# Substitutions in a nanobody against a clostridial thioredoxin-like protein

The target is a thioredoxin-like fold domain-containing protein from Clostridia, possibly just one domain of it. The site is a helical stretch with neighbouring loops, and the binder is a 118-residue nanobody, numbered sequentially rather than by an antibody scheme.

Target sequence: MAVDVVVFGTTAPSSGCGCCSTACCDPRQSMEKEAGGLKGSLVERFGEGVRFRYVDIMSKEMKDYPEIQKILNRVHLPLTVINGKPSFHGGLSVEKIAGAVSELLK

Starting nanobody: QVKLEESGGGLVQAGGSLRLSCAASGRTFSLSNVGWFRQTPGKERELVAAIYFETDSTHYADSVKGRFTISRDNAKSTVYLQMNSLKPEDTAVYYCAAGDDEYGDLYWGPGTQVTVSS

Backbone model:
């Protein structure tokens, strides 16, 4: 059975940075963009062994996660939930998350 | 359809407090959450605080944790943002936004200006 990785965060709108060309609006500062990089790394390492979702905390999908809603005031975003268990928060470490996925696939 | 209107903004000195209100009217029984966002000119809107109606659970941006409190009035279709220990960096237009549990789009208010002088 595939390991389920869900990252909860905020979605930045299209960049409205009026101060510069493309360099001022570096997408690496978006939680969602960082999560896309994580998805790519996990899929590359584990293929069909991992499923990945990014959930915006203002989205309707949050109705499916009342247990996550209840802890949001105690964690820092982004929050990584692996097989329904909150596992990491306050950043996205590819190595820590991949390590946790690898252990569950054993 | 849901209509939102913010109130309570204004000018306040650093260290001061304001309470913003977001009044909802229309078909409010389909709302699942309300968030407060803020925006300074030339920057994107950022989520400041959210409350989920089913669980009464809350979330705060790191920059406001411990200073701001989101709440709702059980009787009134109104959500509040209590803002304490205000800093000049909190100066922005504050918007409330409400999520519909059927469509996923946010309904937005027109915004209220908060200005914090040093």
């Amino acid at each position: 059975m595939a390991v389920d990785v869900v990252v909860f965060g905020t979605t930045a709108p299209s960049s409205g940075c009026g101060c510069c060309s493309t360099a001022c609006c570096d997408p690496r500062q978006s939680m969602e963009k960082e999560a896309g990089g994580l998805k790519g790394s996990l899929v590359e390492r584990f293929g069909e062994g991992v499923r990945f979702r990014y959930v915006d905390i203002m989205s309707k999908e949050m109705k499916d996660y009342p247990e996550i809603q209840k802890i949001l005031n105690r964690v820092h975003l982004p929050l990584t939930v692996i097989n329904g268990k909150p596992s990491f928060h306050g950043g996205l470490s590819v190595e820590k998350i991949a390590g946790a996925v690898s252990e569950l696939l054993k | 359809q849901v209509k939102l209107e913010e109130s309570g903004g204004g000018l306040v000195q650093a260290g001061g407090s304001l309470r913003l209100s977001c009044a909802a009217s229309g078909r409010t029984f389909s709302l699942s959450n309300v968030g407060w966002f803020r925006q300074t000119p030339g920057k994107e809107r950022e989520l400041v605080a959210a409350i989920y109606f089913e669980t009464d659970s809350t979330h705060y941006a790191d920059s406001v944790k411990g200073r701001f409190t989101i709440s709702r009035d059980n009787a009134k279709s109104t959500v509040y943002l209590q803002m304490n220990s205000l800093k000049p960096e909190d100066t922005a237009v504050y918007y409330c936004a409400a999520g519909d549990d059927e469509y996923g789009d946010l309904y937005w208010g027109p915004g209220t200006q908060v200005t914090v002088s040093s």

Nothing here is measured: every structure and outcome is a computed prediction.

At the start, CDR2 lies against the target's Ile57 and its helical residues from Met62 to Asn73. Framework residues cover target Met58 and reach Val75 and His76, while CDR3 meets Met58 and Lys63. Each trial is compared with the reference, the best design so far.

## Trial 1: Tyr52→Glu

The binder's Tyr52, in CDR2, hydrogen-bonds to the backbone of target Ile57 and rests against Met62, Gln69 and Leu72. The Tyr52→Glu variant is predicted to bind far less strongly than the reference. It has no reliable pose, probably because a carboxylate is costly to bury among largely nonpolar neighbours.

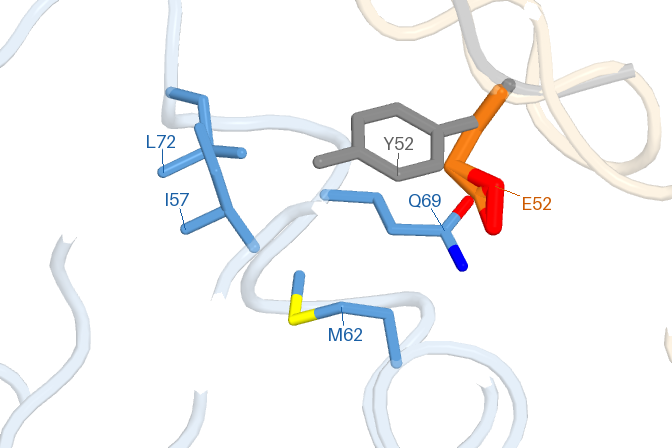
Tyr52→Glu overlaid on the earlier pose, with the old side chain gray, the new one orange and target Ile57, Met62, Gln69 and Leu72 blue. Each close-up shows one of several predicted models, with close polar atoms joined by dashes; the description keeps to bonds found in a majority of the models.

## Trial 2: Thr55→Ser

Thr55, in CDR2, touches target Pro66 and hydrogen-bonds to Gln69. The binder bearing Thr55→Ser is expected to hold the target less well than the reference. Serine keeps the hydrogen bond but loses Pro66, suggesting that threonine's methyl group supplies useful packing.

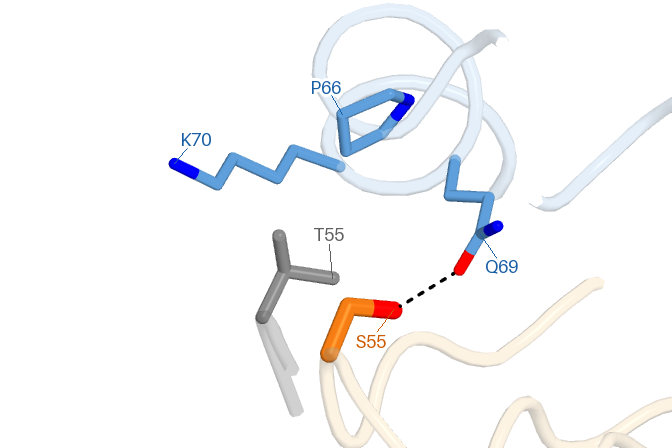
Thr55→Ser beside target Pro66, Gln69 and Lys70.

## Trial 3: Tyr52→Asn

Here a small neutral amide replaces the ring that reaches target Ile57, Met62, Gln69 and Leu72. When Tyr52→Asn is introduced, predicted binding declines sharply. Again the pose is uncertain, so removing the charge is not enough; asparagine is probably too short and polar.

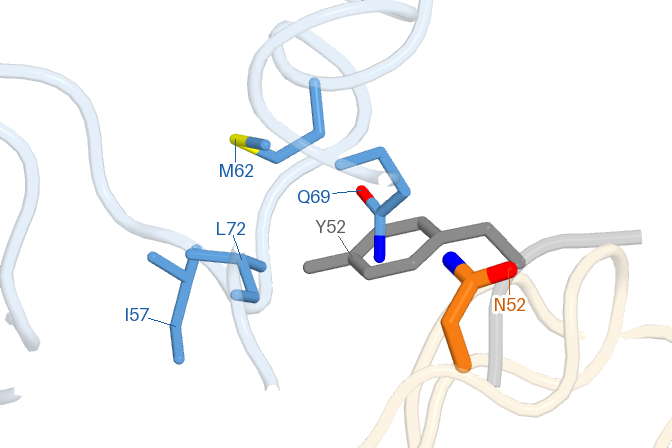
Tyr52→Asn with target Ile57, Met62, Gln69 and Leu72.

## Trial 4: His59→Asp/Tyr103→Phe

His59, in CDR2, sits against target Ile57, Leu72 and Leu77, while Tyr103 in CDR3 only grazes Lys60. The computed consequence of the pair is greatly weakened binding. No dependable pose emerges. Aspartate in that hydrophobic patch is the likelier culprit, but neither substitution is tested alone.

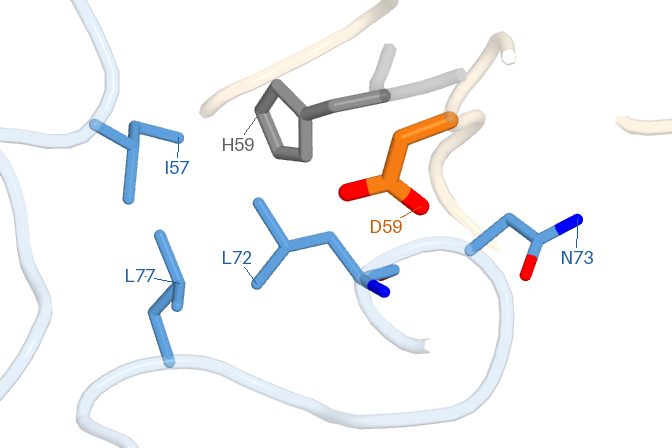
His59→Asp with target Ile57, Leu72, Asn73 and Leu77.

## Trial 5: Asn33→Pro

Asn33, in CDR1, makes only glancing contact with target Ile57, Met58 and Ser59. For the Asn33→Pro variant, predicted binding is stronger than that of the reference. Proline settles against target Met58, and the binder gains a Glu54 hydrogen bond and Thr55 packing, both with target Gln69. A nonpolar ring probably suits methionine better than an amide does, and may also steady the loop. This variant becomes the reference.

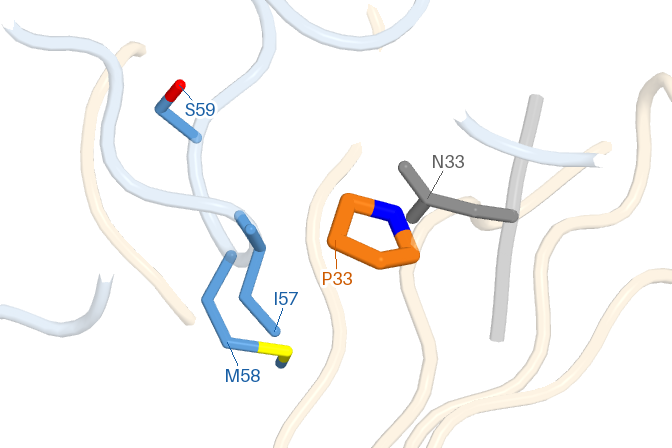
Asn33→Pro beside target Ile57, Met58 and Ser59.

## Trial 6: Asp105→Val

Asp105, in CDR3, has no persistent contact with the target. The Asp105→Val variant is predicted to bind far less strongly than the reference. Valine makes no lasting contact either, and binder Glu54 loses its bond to target Gln69. The contacts do not explain so large an effect; aspartate may help shape CDR3.

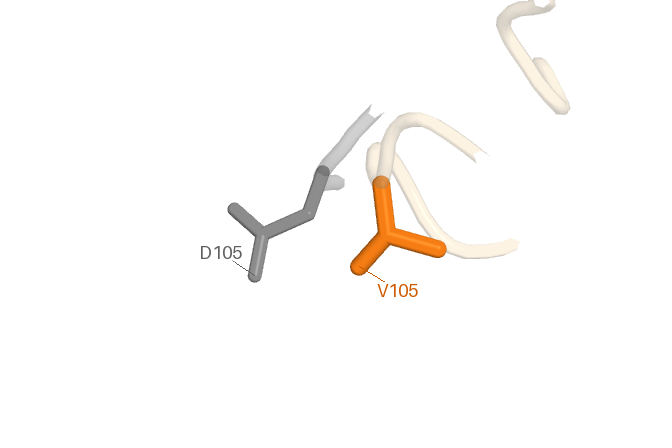
Asp105→Val, with no target residue near enough to draw.

## Trial 7: Tyr52→Leu

Leucine offers an aliphatic alternative to the ring that spans target Ile57, Met62, Gln69 and Leu72. The binder bearing Tyr52→Leu is expected to hold the target much less well than the reference. Leucine touches Ile57 and Leu72 but misses Met62, Gln69 and the backbone hydrogen bond. The pose shifts, bringing binder Glu44 to target Ser30 and separating binder Leu47 from target Met58. Hydrophobicity without reach appears insufficient.

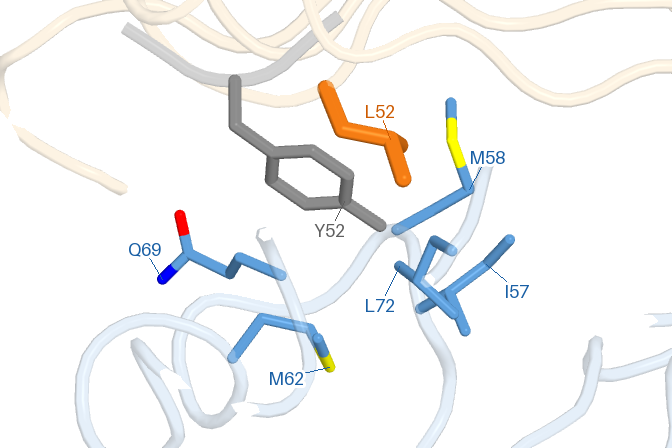
Tyr52→Leu among target Ile57, Met58, Met62, Gln69 and Leu72.

## Trial 8: Tyr52→Phe

This substitution removes only the hydroxyl, Tyr52's link to the backbone of target Ile57. When Tyr52→Phe is introduced, modelled binding declines. The ring still contacts Ile57, Met62, Gln69 and Leu72, but the backbone bond is gone, as is binder Glu54's bond to target Gln69. The ring seems to do much of the work, with the hydroxyl adding to it.

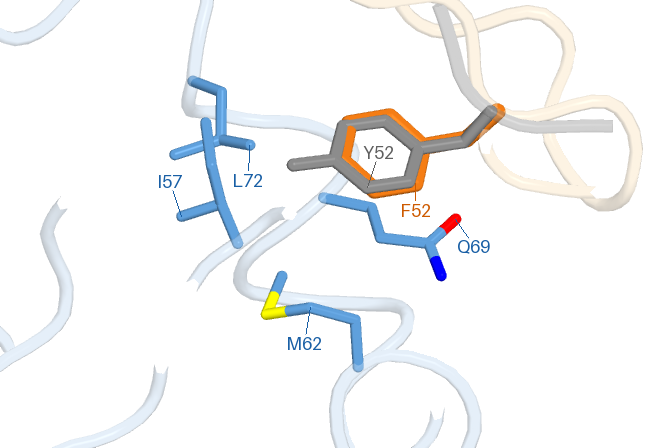
Tyr52→Phe with target Ile57, Met62, Gln69 and Leu72.

## Trial 9: Ala97→Tyr

Ala97, at the base of CDR3, just brushes target Met58. The predicted consequence of Ala97→Tyr is greatly weakened binding. Tyrosine finds no stable contact and the pose moves, parting binder Arg45, Glu54 and Leu106 from target Pro13, Gln69 and Met58, respectively. There is probably too little room for the ring.

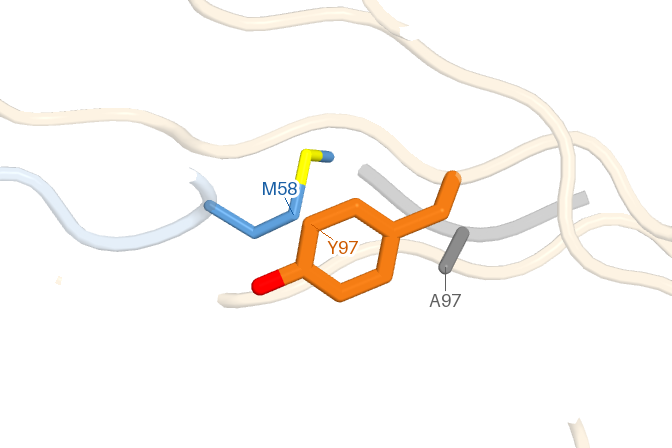
Ala97→Tyr near target Met58.

## Trial 10: Ser57→Gly

In the reference, Ser57 of CDR2 lies against target Gln69 and hydrogen-bonds to its backbone. For the Ser57→Gly variant, computed binding is stronger than that of the reference. Glycine hardly reaches Gln69 and nothing new forms, so the contacts do not explain the gain. Extra room or backbone freedom may let CDR2 sit more comfortably. Gly57 joins Pro33 in the reference.

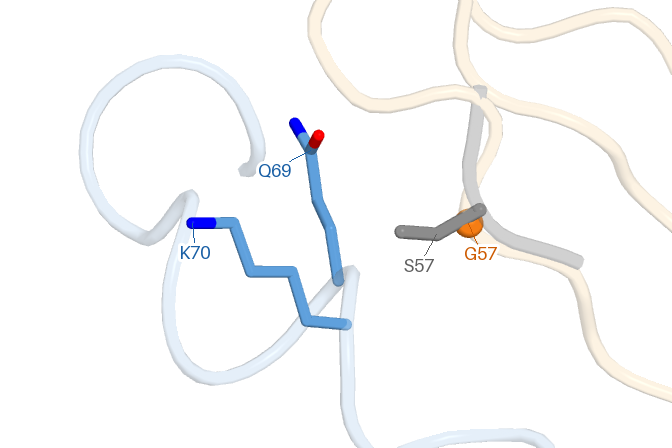
Ser57→Gly beside target Gln69 and Lys70.

## Trial 11: Leu106→Val

Leu106, in CDR3, leans on target Met58. The Leu106→Val variant is predicted to bind far less strongly than the reference. Valine only skims target Ser15 and Met58. Binder His59 gains a bond to the backbone of target Leu72, but binder Leu47 and Glu54 lose target Met58 and Gln69. The shorter side chain may loosen the packing around the methionine.

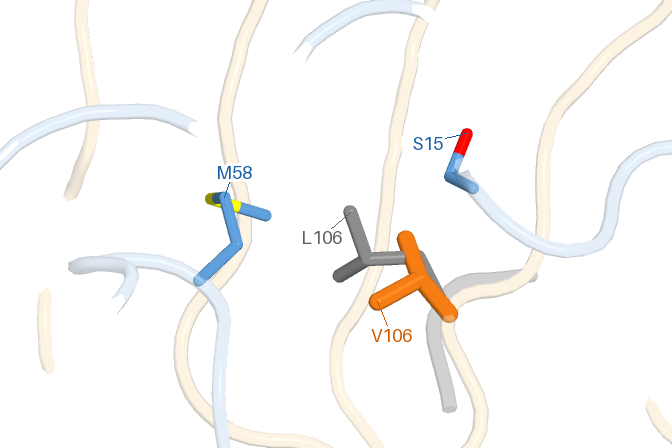
Leu106→Val near target Ser15 and Met58, with the old binder overlaid on the new pose.

## Trial 12: Tyr52→Arg

Arginine is long and, like Tyr52, can donate a hydrogen bond to the backbone of target Ile57. The binder bearing Tyr52→Arg is expected to hold the target much less well than the reference. Arginine bonds to the backbones of both Ile57 and Ser59 and touches Met62 and Gln69, but misses Leu72. Binder Leu47 and Thr55 also lose target Met58 and Pro66. Extra hydrogen bonding apparently cannot offset poorer packing and a partly buried charge.

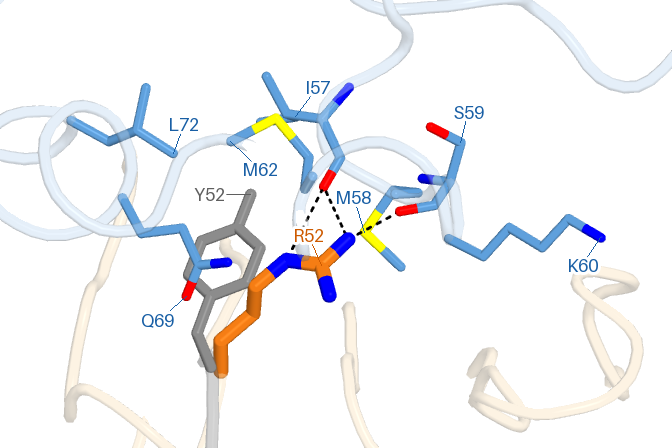
Tyr52→Arg among target Ile57, Ser59, Met62, Gln69 and Leu72.

## Trial 13: Phe29→Asp/Gly99→Arg

Neither Phe29 in CDR1 nor Gly99 in CDR3 has a lasting contact with the target. When both substitutions are introduced, predicted binding improves. Asp29 stays out of the interface, whereas Arg99 hydrogen-bonds to the backbone of target Met58 and lies along Ser59 and Lys60. Binder Leu106 gives up its contact with Met58. Arginine's reach is a plausible explanation, but its effect cannot be separated from Asp29's. Both pass into the reference.

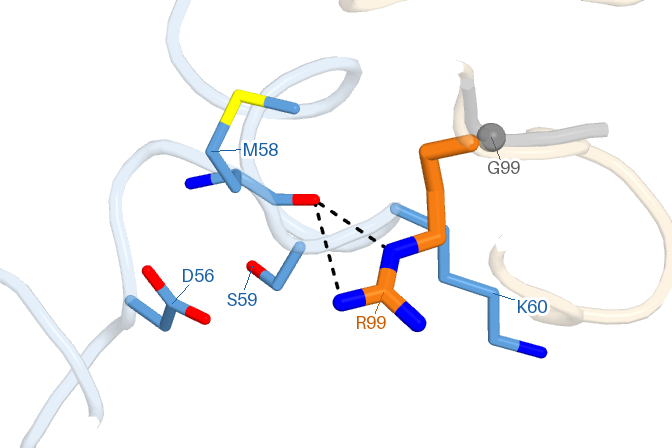
Gly99→Arg beside target Asp56, Met58, Ser59 and Lys60.

## Trial 14: Gly57→Ala/Thr58→Ile

In CDR2, Gly57 grazes target Gln69, and Thr58 makes a backbone-to-backbone hydrogen bond with Asn73. The modelled consequence of this pair is greatly weakened binding. Ala57 contacts Gln69, but Ile58 loses the Asn73 bond, and binder Lys65 loses its bond to the backbone of target Val75. Added bulk at either position may push this edge of CDR2 out of alignment.

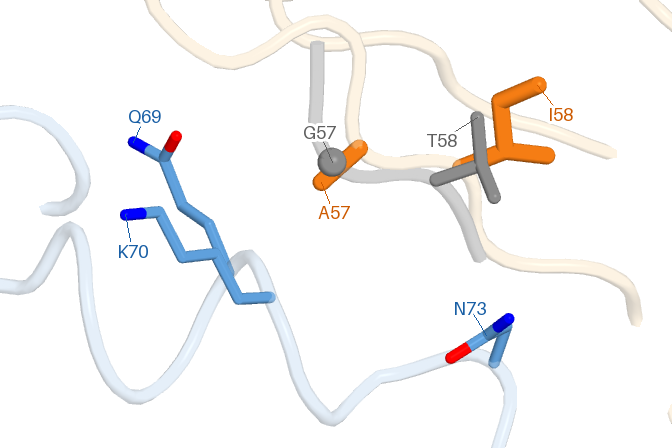
Gly57→Ala/Thr58→Ile with target Gln69, Lys70 and Asn73.

## Trial 15: Tyr52→Thr

Threonine retains a hydroxyl, on a much shorter side chain than the one reaching target Ile57 and Leu72. For the Tyr52→Thr variant, predicted binding is far weaker than that of the reference. Threonine touches Met62 and hydrogen-bonds to Gln69, but reaches neither Ile57 nor Leu72. Binder Phe53 picks up target Met62, Lys63 and Gln69, while binder Leu47 loses target Ile57 and Met58. The interface seems to rearrange around an underfilled space.

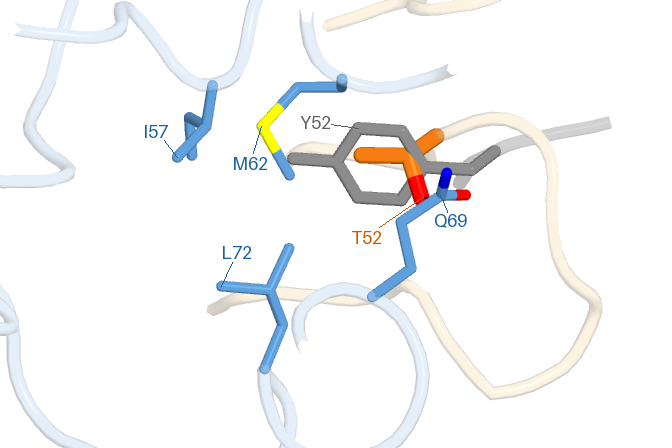
Tyr52→Thr with target Ile57, Met62, Gln69 and Leu72.

## Trial 16: Pro33→Asn/Gly57→Ser

This restores two starting residues, replacing the proline against target Met58 and the glycine near Gln69. The variant is predicted to bind far less strongly than the reference. Asn33 only brushes the target, Ser57 touches Gln69, and the binder loses Glu54's bond to Gln69 and Asp101's packing against Lys63. This agrees with trials 5 and 10, and suggests that Asp29 and Arg99 cannot replace those gains.

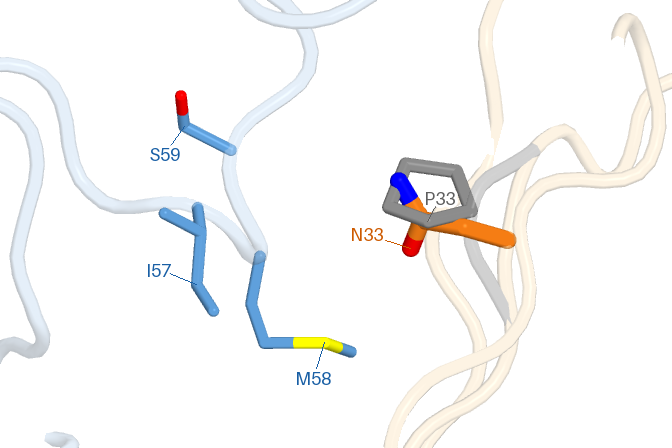
Pro33→Asn beside target Ile57, Met58 and Ser59.

## Trial 17: Tyr52→His/Ala97→Leu

Tyr52 bridges target Ile57, Met62, Gln69 and Leu72, while Ala97 lies just at the edge of Met58. The binder bearing both substitutions is expected to hold the target much less well than the reference. Histidine keeps the Ile57 backbone bond, Met62 and Gln69 but loses Leu72, and Leu97 now contacts Met58. A smaller ring at 52, crowding at 97, or both could be responsible.

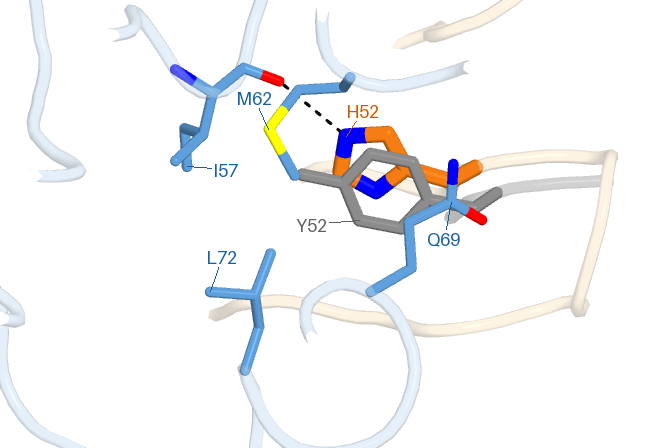
Tyr52→His with target Ile57, Met62, Gln69 and Leu72.

## Trial 18: Tyr52→Met

Methionine puts a long, flexible, nonpolar chain where Tyr52 meets target Ile57, Met62, Gln69 and Leu72. When Tyr52→Met is introduced, computed binding declines. Methionine touches the same residues without the backbone bond, and binder Asp101 loses its packing against target Lys63. As with phenylalanine, spanning the whole patch probably limits the damage.

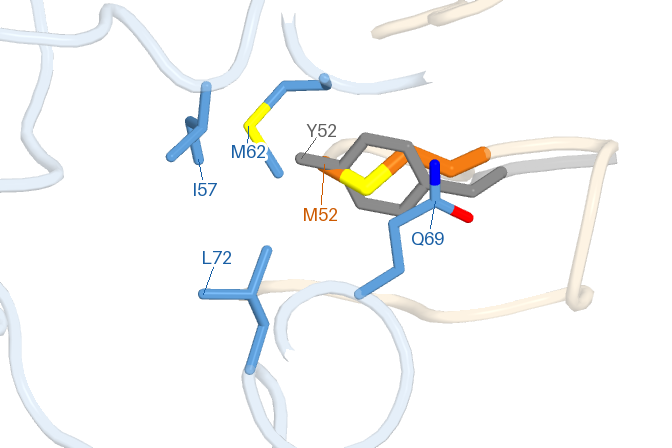
Tyr52→Met with target Ile57, Met62, Gln69 and Leu72.

## Trial 19: Asp100→Val/Gly104→Ser

Both CDR3 residues make only fleeting contact with target Lys60. The predicted consequence of the pair is roughly preserved binding. Val100 remains marginal and Ser104 has no lasting contact. The backbones of binder Ser30 and Ser32 gain hydrogen bonds to target Lys60, while binder Arg99 and Asp101 lose packing against target Ser59 and Lys63. These changes may cancel, and the reference stays unchanged.

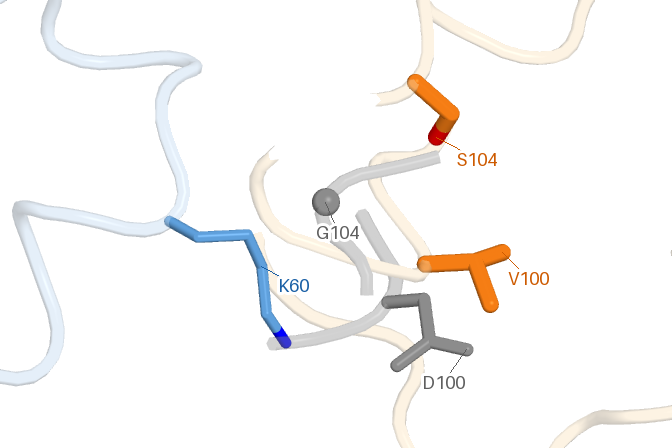
Asp100→Val/Gly104→Ser near target Lys60.

## What this target wants from a binder

The best design is the trial 13 variant, carrying Phe29→Asp/Asn33→Pro/Ser57→Gly/Gly99→Arg. It has a confidently modelled interface and is predicted to bind far better than the start.

Final nanobody: QVKLEESGGGLVQAGGSLRLSCAASGRTDSLSPVGWFRQTPGKERELVAAIYFETDGTHYADSVKGRFTISRDNAKSTVYLQMNSLKPEDTAVYYCAARDDEYGDLYWGPGTQVTVSS

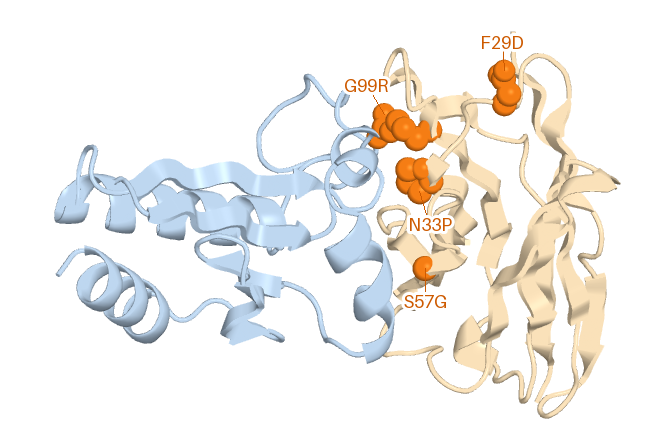
The final complex, with the target pale blue, the binder pale orange and side chains that differ from the start as orange spheres.

The predictions favor tyrosine at binder position 52, where it both fills the patch around target Met62, Gln69 and Leu72 and bonds to the Ile57 backbone. Phenylalanine and methionine keep the packing and cost less than shorter or charged replacements. Elsewhere in CDR2, the models favor Thr55 against target Pro66 and Gln69, and glycine at 57. They also support keeping Thr58's backbone bond to target Asn73 and His59 against target Ile57, Leu72 and Leu77, though those positions were changed only in pairs.

Target Met58 appears to want close nonpolar company, supplied by binder Pro33, Phe37 and Leu47. Polar contacts surround this core: binder Glu54 with target Gln69, Asp101 with target Lys63, and Arg99, favored together with Asp29, with the target's Met58 backbone.

The predictions argue against charge in the hydrophobic patches, a large ring at binder position 97, and valine in place of Asp105 or Leu106. Even a residue that never steadily touches the target can matter, while an added hydrogen bond need not make up for lost fit.